Designing a minibinder against a DUF3168 domain-containing protein

The target was a DUF3168 domain-containing protein from a Pseudomonadota bacterium, possibly one domain of the full protein. Its site spanned strands and loops, mixing hydrophobic side chains with many arginines.

Target sequence: MDNVTLGLAFARLGAQVAGRRPLCATAQDGSLVLVCQSSGFSRPDSNVLRYSASLSQTTAGRAQIEALRQGLVAATSAGTPVRLIIQTPSTGRFPSRVHMRADLVGSVAGFDGDAYSVDFVRMSGEQPDPPPRTRRKS

Starting minibinder, 91 residues: QRDEAAAHLNFYRFILEDLLREFGQPALLRRLKRTEKKIKKIRDVRRFERIAKRIFALDDEVQAGRRRGARAVAAIAREFIREIDRVFAAQ

The predicted pose of the binder on its target:
Amino acid sequence: MDNVTLGLAFARLGAQVAGRRPLCATAQDGSLVLVCQSSGFSRPDSNVLRYSASLSQTTAGRAQIEALRQGLVAATSAGTPVRLIIQTPSTGRFPSRVHMRADLVGSVAGFDGDAYSVDFVRMSGEQPDPPPRTRRKS
Amino acid sequence: QRDEAAAHLNFYRFILEDLLREFGQPALLRRLKRTEKKIKKIRDVRRFERIAKRIFALDDEVQAGRRRGARAVAAIAREFIREIDRVFAAQ
Repeated sequence: MDNVTLGLAFARLGAQVAGRRPLCATAQDGSLVLVCQSSGFSRPDSNVLRYSASLSQTTAGRAQIEALRQGLVAATSAGTPVRLIIQTPSTGRFPSRVHMRADLVGSVAGFDGDAYSVDFVRMSGEQPDPPPRTRRKS
Repeated sequence: QRDEAAAHLNFYRFILEDLLREFGQPALLRRLKRTEKKIKKIRDVRRFERIAKRIFALDDEVQAGRRRGARAVAAIAREFIREIDRVFAAQ
């Protein structure tokens, strides 16, 4: 659990990845699967988790950055759902880790060619069954 | 360095906030949100390693549909808040 590989995380979201350290991929359902650094999140309100980043500040190869740029352009124009893989940086005591929030779905909130933001909300999920009702008013 | 530590702790906080909201824990959610100012000033996340592992394990169980219910979520959120307070006071 704690050290899910990046490839496994993409696969669990329905995306096959090629190359080393992909930043995004298109899933079988057409969604954009996006790798987000844990430092890039904020909460503009209680129901929204926002990821903000820029292509120019992303440490990756040109091919990976170009694929991300193209994915963001396509998602922006088509309103493509975005799925979330979170990467935490290594620290002196923690290796770099990959985490998933499979309960979230996002949409591109902005992209100016460099700076981008994605707003994630919880998917409509099944709630635990309520306790059985009693004869008294529940 | 400080920004990196705060980023880690805020990420843990955001997971816990979502779990507390899912399990209907509004009083504890408000307490957790108030840790934001202290988190910005914490420089050392070493004491959070075990707490972080437990947060991720709990989140994985909830996402897989194997919920432990509100007690488990509340317990770890209280522990996180206490550790934030302890580390903040010590530095």

All structures and binding changes here were computed predictions, not measurements.

On the binder's first helix, Phe11 lay against target Ser38, Ile86 and His99, and Phe14 against target Phe41, Ser42, Arg43 and Leu49. Binder Glu17, Asp18 and Glu22 paired with target arginines, while the third helix reached target Phe94, His99 and Arg101. Each variant was built on, and compared with, the best design so far, called the baseline.

1. Following Arg50→Glu, the binder was predicted to bind less tightly. Arg50, on the third helix, had no stable target partner, and the variant could not be placed reliably, so the contacts left the loss unexplained.

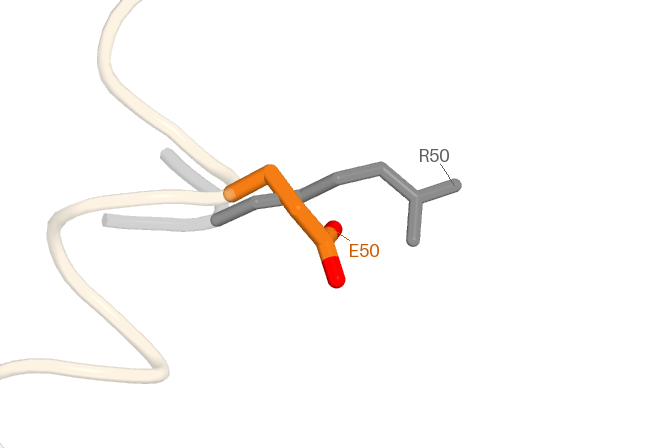
Binder Arg50→Glu, with the old side chain gray and the new one orange; target residues, blue in close-ups, were too distant to draw. Only one of the repeated predictions is pictured each time, with dashes for its possible hydrogen bonds; the text goes by what most predictions agree on, which may be fewer bonds.

2. Arg21→Leu/Val45→Ile on the binder sent predicted binding down. First-helix Arg21 had hydrogen-bonded to the backbone of target Ser46, despite lying near target Arg43, while binder loop residue Val45 grazed target Phe94. No reliable pose emerged. A leucine side chain cannot make that hydrogen bond, a possible cost, but neither substitution was tested alone.

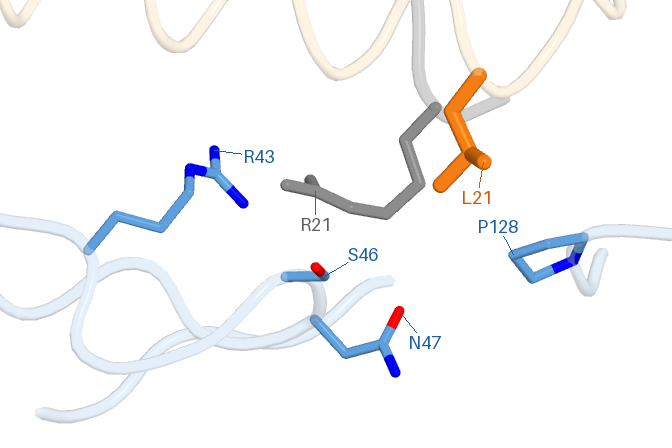
Binder Arg21→Leu with target Arg43, Ser46, Asn47 and Pro128.

3. In silico, the Glu49→Asp variant's affinity was about on par with the baseline. Either acid at this third-helix position rested against target Phe94, suggesting that the contact tolerated a shorter side chain. Glu49 stayed.

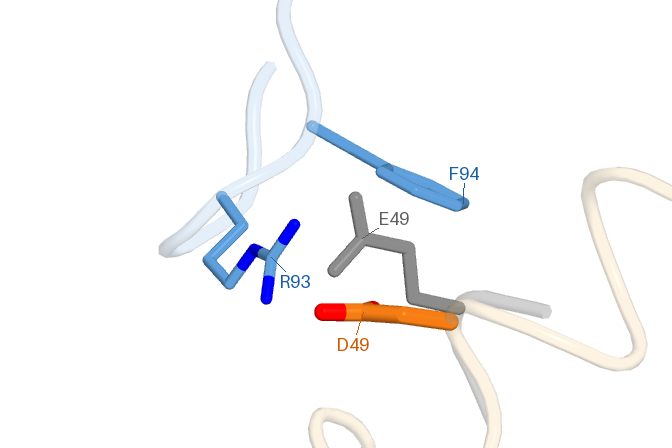
Binder Glu49→Asp with target Arg93 and Phe94.

4. Glu22→Asp/Phe56→Glu was evaluated next, giving a far tighter predicted binder. Binder Asp22 preserved the salt bridge to target Arg122 and added contact with Pro128. On the third helix, Glu56 lay against target His99, as phenylalanine had, and formed a salt bridge with target Arg97, which binder Lys53 now also touched. Another acid plausibly suited this basic surface, though the credit could not be divided. This became the baseline.

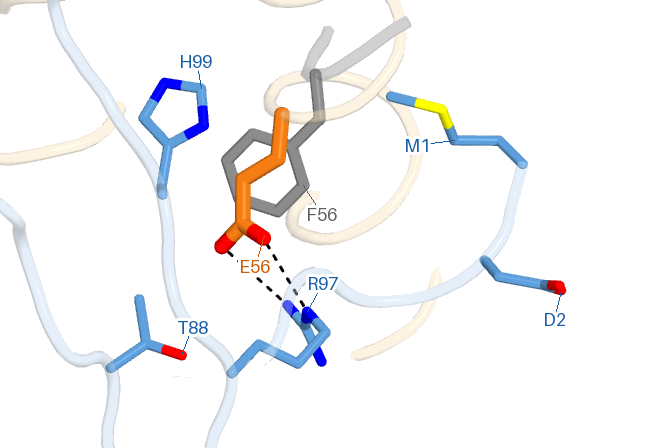
Binder Phe56→Glu with target Met1, Asp2, Thr88, Arg97 and His99.

5. The computed verdict on Asp18→Gly/Glu49→Lys was greatly reduced binding. Binder Asp18 had formed salt bridges with target Arg43 and Arg101, and Glu49 had engaged target Thr91 and Phe94. The binder adopted a different pose, with Gly18 grazing target Arg20 and Lys49 hydrogen-bonding to the backbone of target Asn3. Losing both acids probably weakened its match to the original site.

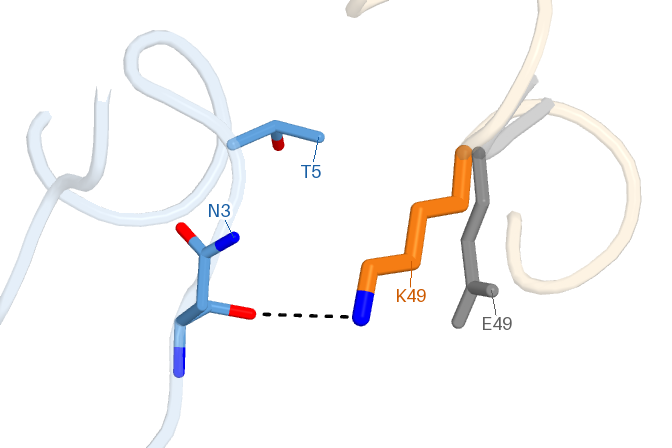
Binder Glu49→Lys with target Asn3 and Thr5, the old binder superimposed on the new pose.

6. According to the prediction, the Glu56→Leu/Gln63→Arg variant bound better than the baseline. Binder Leu56 gave up the salt bridge but packed against target Arg97 and His99. Third-helix Gln63 had touched target Arg101 and hydrogen-bonded to the Ala102 backbone; Arg63 instead formed a salt bridge with target Asp103. That pairing may have outweighed repulsion from nearby target Arg101 and Arg122, although neither substitution was isolated. Both were carried forward.

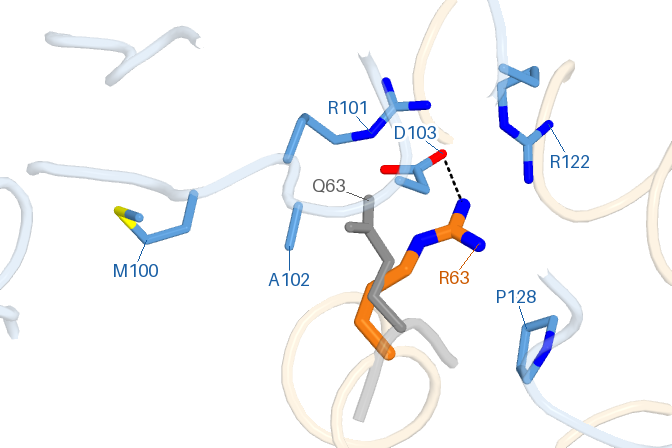
Binder Gln63→Arg with target Arg101, Ala102, Asp103 and Arg122.

7. Following Asp18→Gly alone, the binder was expected to bind far less tightly. Its Asp18 had been bridging target Arg43, Arg101 and Arg122, and with glycine no dependable pose was found. The carboxylate probably anchored this positive cluster, though glycine may also have destabilized the helix.

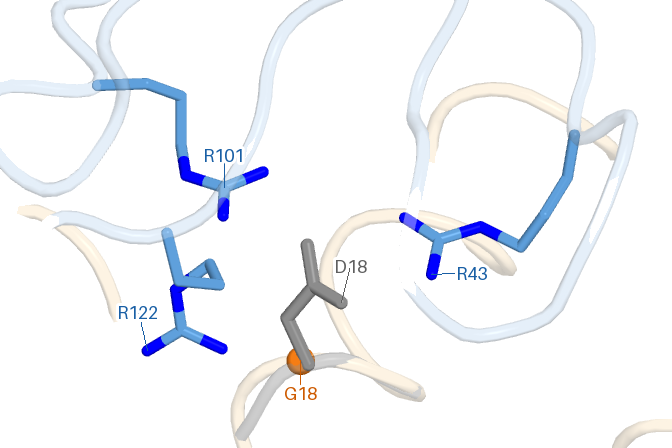
Binder Asp18→Gly with target Arg43, Arg101 and Arg122, the variant superimposed on the earlier pose.

8. Lys53→Gln on the binder moved predicted binding up. On the third helix, lysine had only brushed target Arg97, whereas glutamine settled against target Phe94. Removing a positive charge near an arginine likely helped, as may the new packing, even though binder Arg46 lost contact with target Arg93. Gln53 joined the baseline.

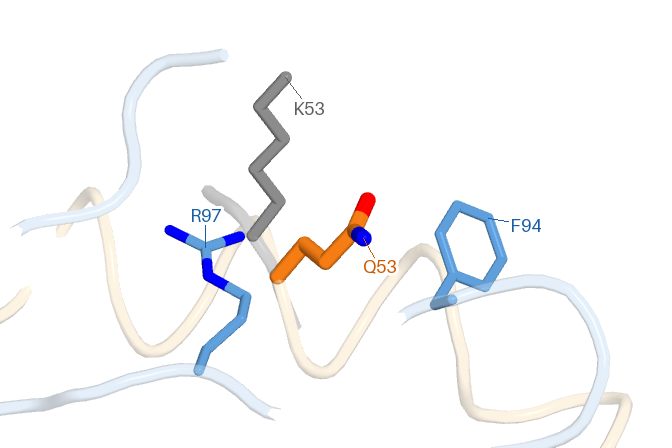
Binder Lys53→Gln with target Phe94 and Arg97.

9. In silico, the Asp22→Pro/Arg67→Leu variant's affinity declined sharply. Binder position 22 lost its salt bridge to target Arg122, loop position 67 gained contact with target Pro131, and the pose shifted. Proline both removes the charge and tends to disrupt helices, making it the likelier, though unproven, cause.

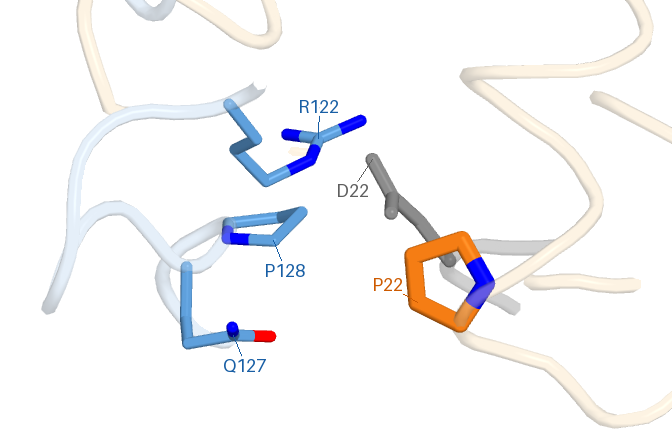
Binder Asp22→Pro with target Arg122, Gln127 and Pro128.

10. Evaluating Arg63→Trp gave a far looser predicted binder. The tryptophan spread across target Asp103, Arg122, Glu126, Gln127 and Pro128, but could not form arginine's salt bridge with Asp103. Broader packing apparently did not compensate.

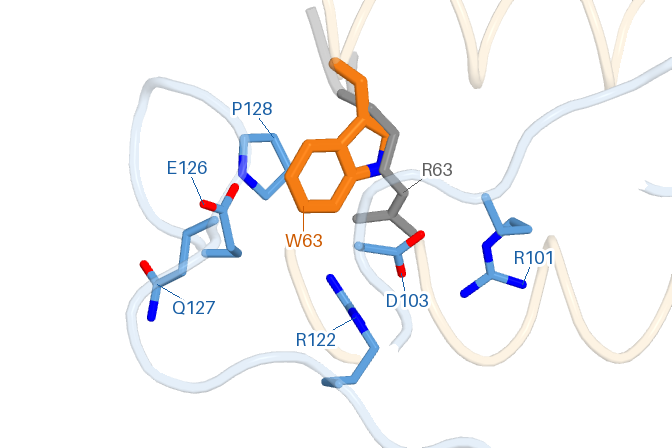
Binder Arg63→Trp with target Arg101, Asp103, Arg122, Glu126, Gln127 and Pro128.

11. The modelled verdict on Glu49→Trp was essentially unchanged binding. Tryptophan still lay against target Thr91 and Phe94 but lacked glutamate's hydrogen bond to Thr91, suggesting that neither this bond nor the charge was essential. The baseline kept Glu49.

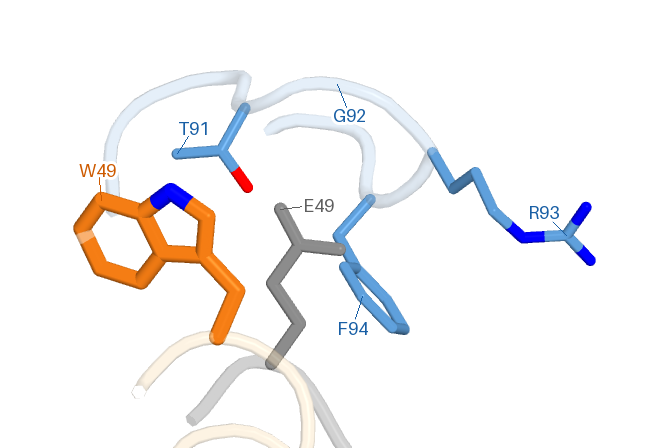
Binder Glu49→Trp with target Thr91, Gly92, Arg93 and Phe94.

12. According to the prediction, the Arg63→Lys/Arg67→His variant bound far worse. In a shifted pose, binder Lys63 touched target Asp103 without a salt bridge and remained near the like charge of target Arg101. Binder position 67, previously unengaged, skimmed target Asp129. Lysine may have been a poor stand-in for arginine, but histidine could also have contributed.

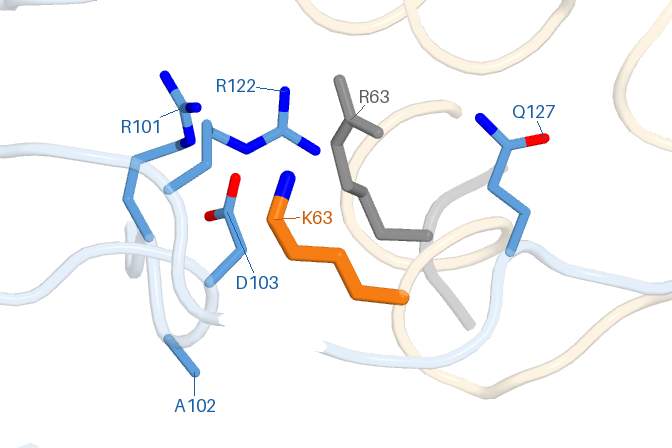
Binder Arg63→Lys with target Arg101, Ala102, Asp103, Arg122 and Gln127.

13. Following Gly65→Met, the binder was predicted to bind much less tightly. Neither residue at this loop position had a lasting target contact, so direct contacts did not explain the loss. Glycine may have permitted a backbone turn unfavorable for methionine; neighboring binder Arg66 now approached the like charge of target Arg122.

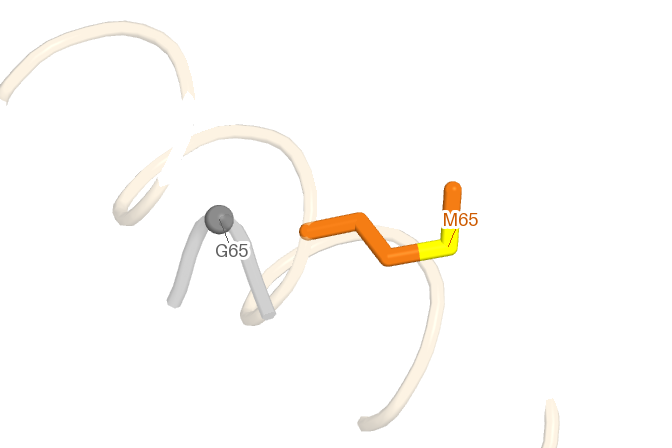
Binder Gly65→Met, with no target residue near enough to draw.

14. Phe23→Tyr/Leu56→Gln on the binder sent computed binding steeply down. First-helix position 23 exchanged a glancing contact with target Thr134 for one with Asp129. Binder Gln56 still met target His99, but binder Glu49 lost its packing against target Phe94. These modest changes did not reveal which substitution was responsible.

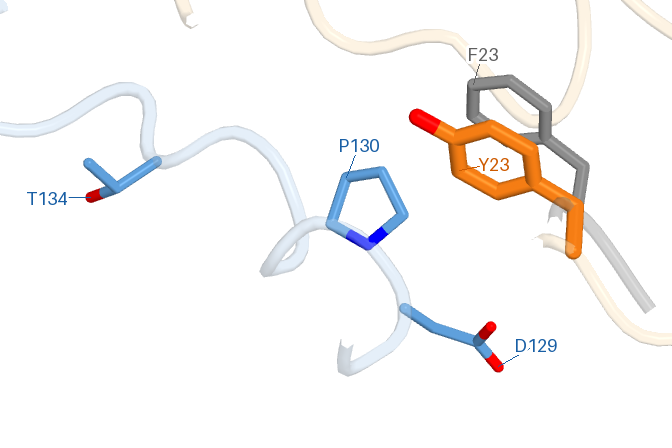
Binder Phe23→Tyr with target Asp129, Pro130 and Thr134.

15. In silico, the Asp18→Thr/Arg68→Met variant's affinity fell far below the baseline's. Its placement on the target was uncertain. Binder loop residue Arg68 had lacked a regular partner, whereas Asp18 had paired with target Arg43, Arg101 and Arg122. As with glycine, the missing carboxylate was the likeliest explanation.

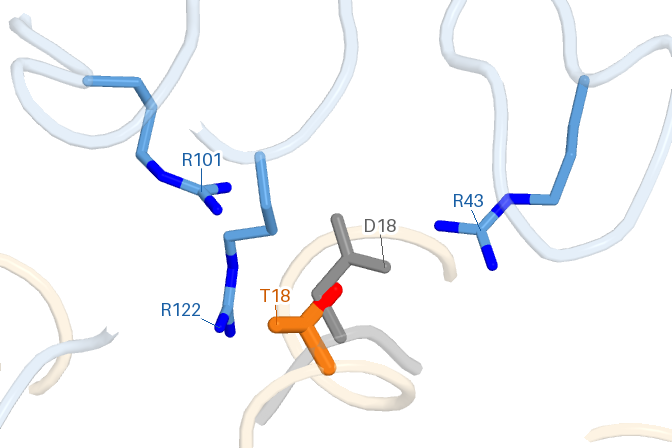
Binder Asp18→Thr with target Arg43, Arg101 and Arg122, the variant superimposed on the earlier pose.

16. Lys33→Val/Ala57→Asp was evaluated and gave a tighter predicted binder. Second-helix position 33 lost a faint contact with target Ser46. On the third helix, where alanine had been unengaged, Asp57 touched target Met1 and formed a salt bridge with Arg97. The pose shifted, and binder Asp60 also paired with target Arg97 and hydrogen-bonded to His99. The acid offered the clearer explanation, though it was not tested alone. Both substitutions were kept.

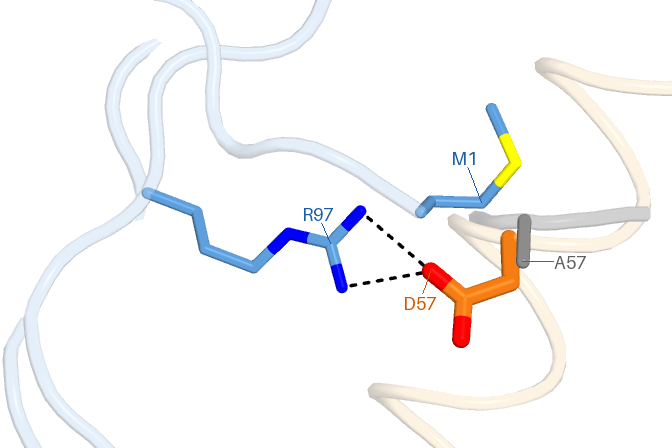
Binder Ala57→Asp with target Met1 and Arg97.

17. The computed verdict on Asp57→Glu/Arg63→Lys was greatly reduced binding. The pose shifted, and binder Glu57 still touched target Met1 but lost the salt bridge to Arg97. Binder Lys63 retained the bridge to target Asp103 this time. Since both charges were conserved, side-chain length or shape probably mattered at one or both positions.

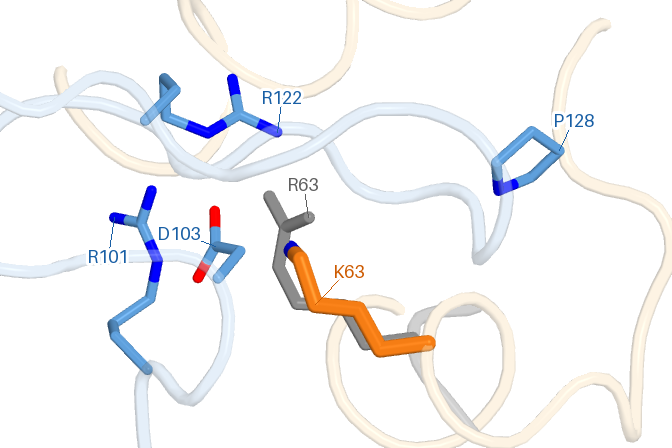
Binder Arg63→Lys with target Arg101, Asp103, Arg122 and Pro128.

The best design was variant 16, carrying Glu22→Asp/Lys33→Val/Lys53→Gln/Phe56→Leu/Ala57→Asp/Gln63→Arg. It was predicted to bind far better than the start, with a confidently modelled interface.

Final sequence: QRDEAAAHLNFYRFILEDLLRDFGQPALLRRLVRTEKKIKKIRDVRRFERIAQRILDLDDEVRAGRRRGARAVAAIAREFIREIDRVFAAQ

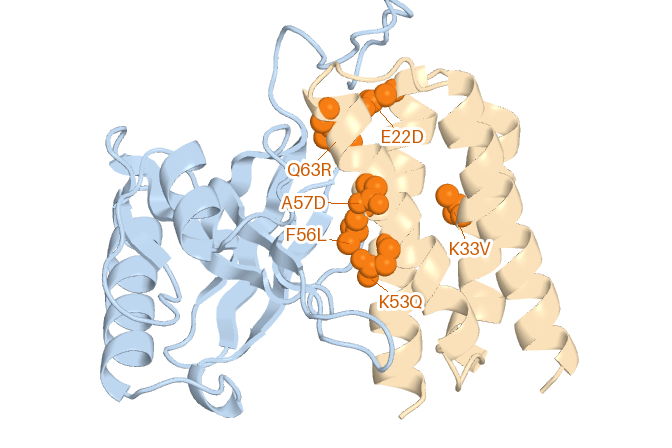
The final complex, with the target pale blue, the binder pale orange and side chains differing from the start as orange spheres.

Overall, the predictions favored a binder that met the target's arginines with well-placed acids. On the first helix, Asp18 facing target Arg43, Arg101 and Arg122 had the firmest support, flanked by acids at 17 and 22. Binder Phe11 and Phe14 supplied aromatic packing but were never varied.

On the third helix, the predictions favored neutral Gln53 against target Phe94, Asp57 and the unvaried Asp60 toward target Arg97, and Arg63 at target Asp103. Leu56 fitted against target His99, although that position was never changed alone. Binder position 49 tolerated both aspartate and tryptophan.

The predictions disfavored removing the binder's Asp18, placing tryptophan at 63 or replacing Gly65 with methionine, and, for unclear reasons, glutamate at 50. Lysine at 63, proline at 22 and leucine at 21 also looked worth avoiding, though that evidence came only from paired substitutions.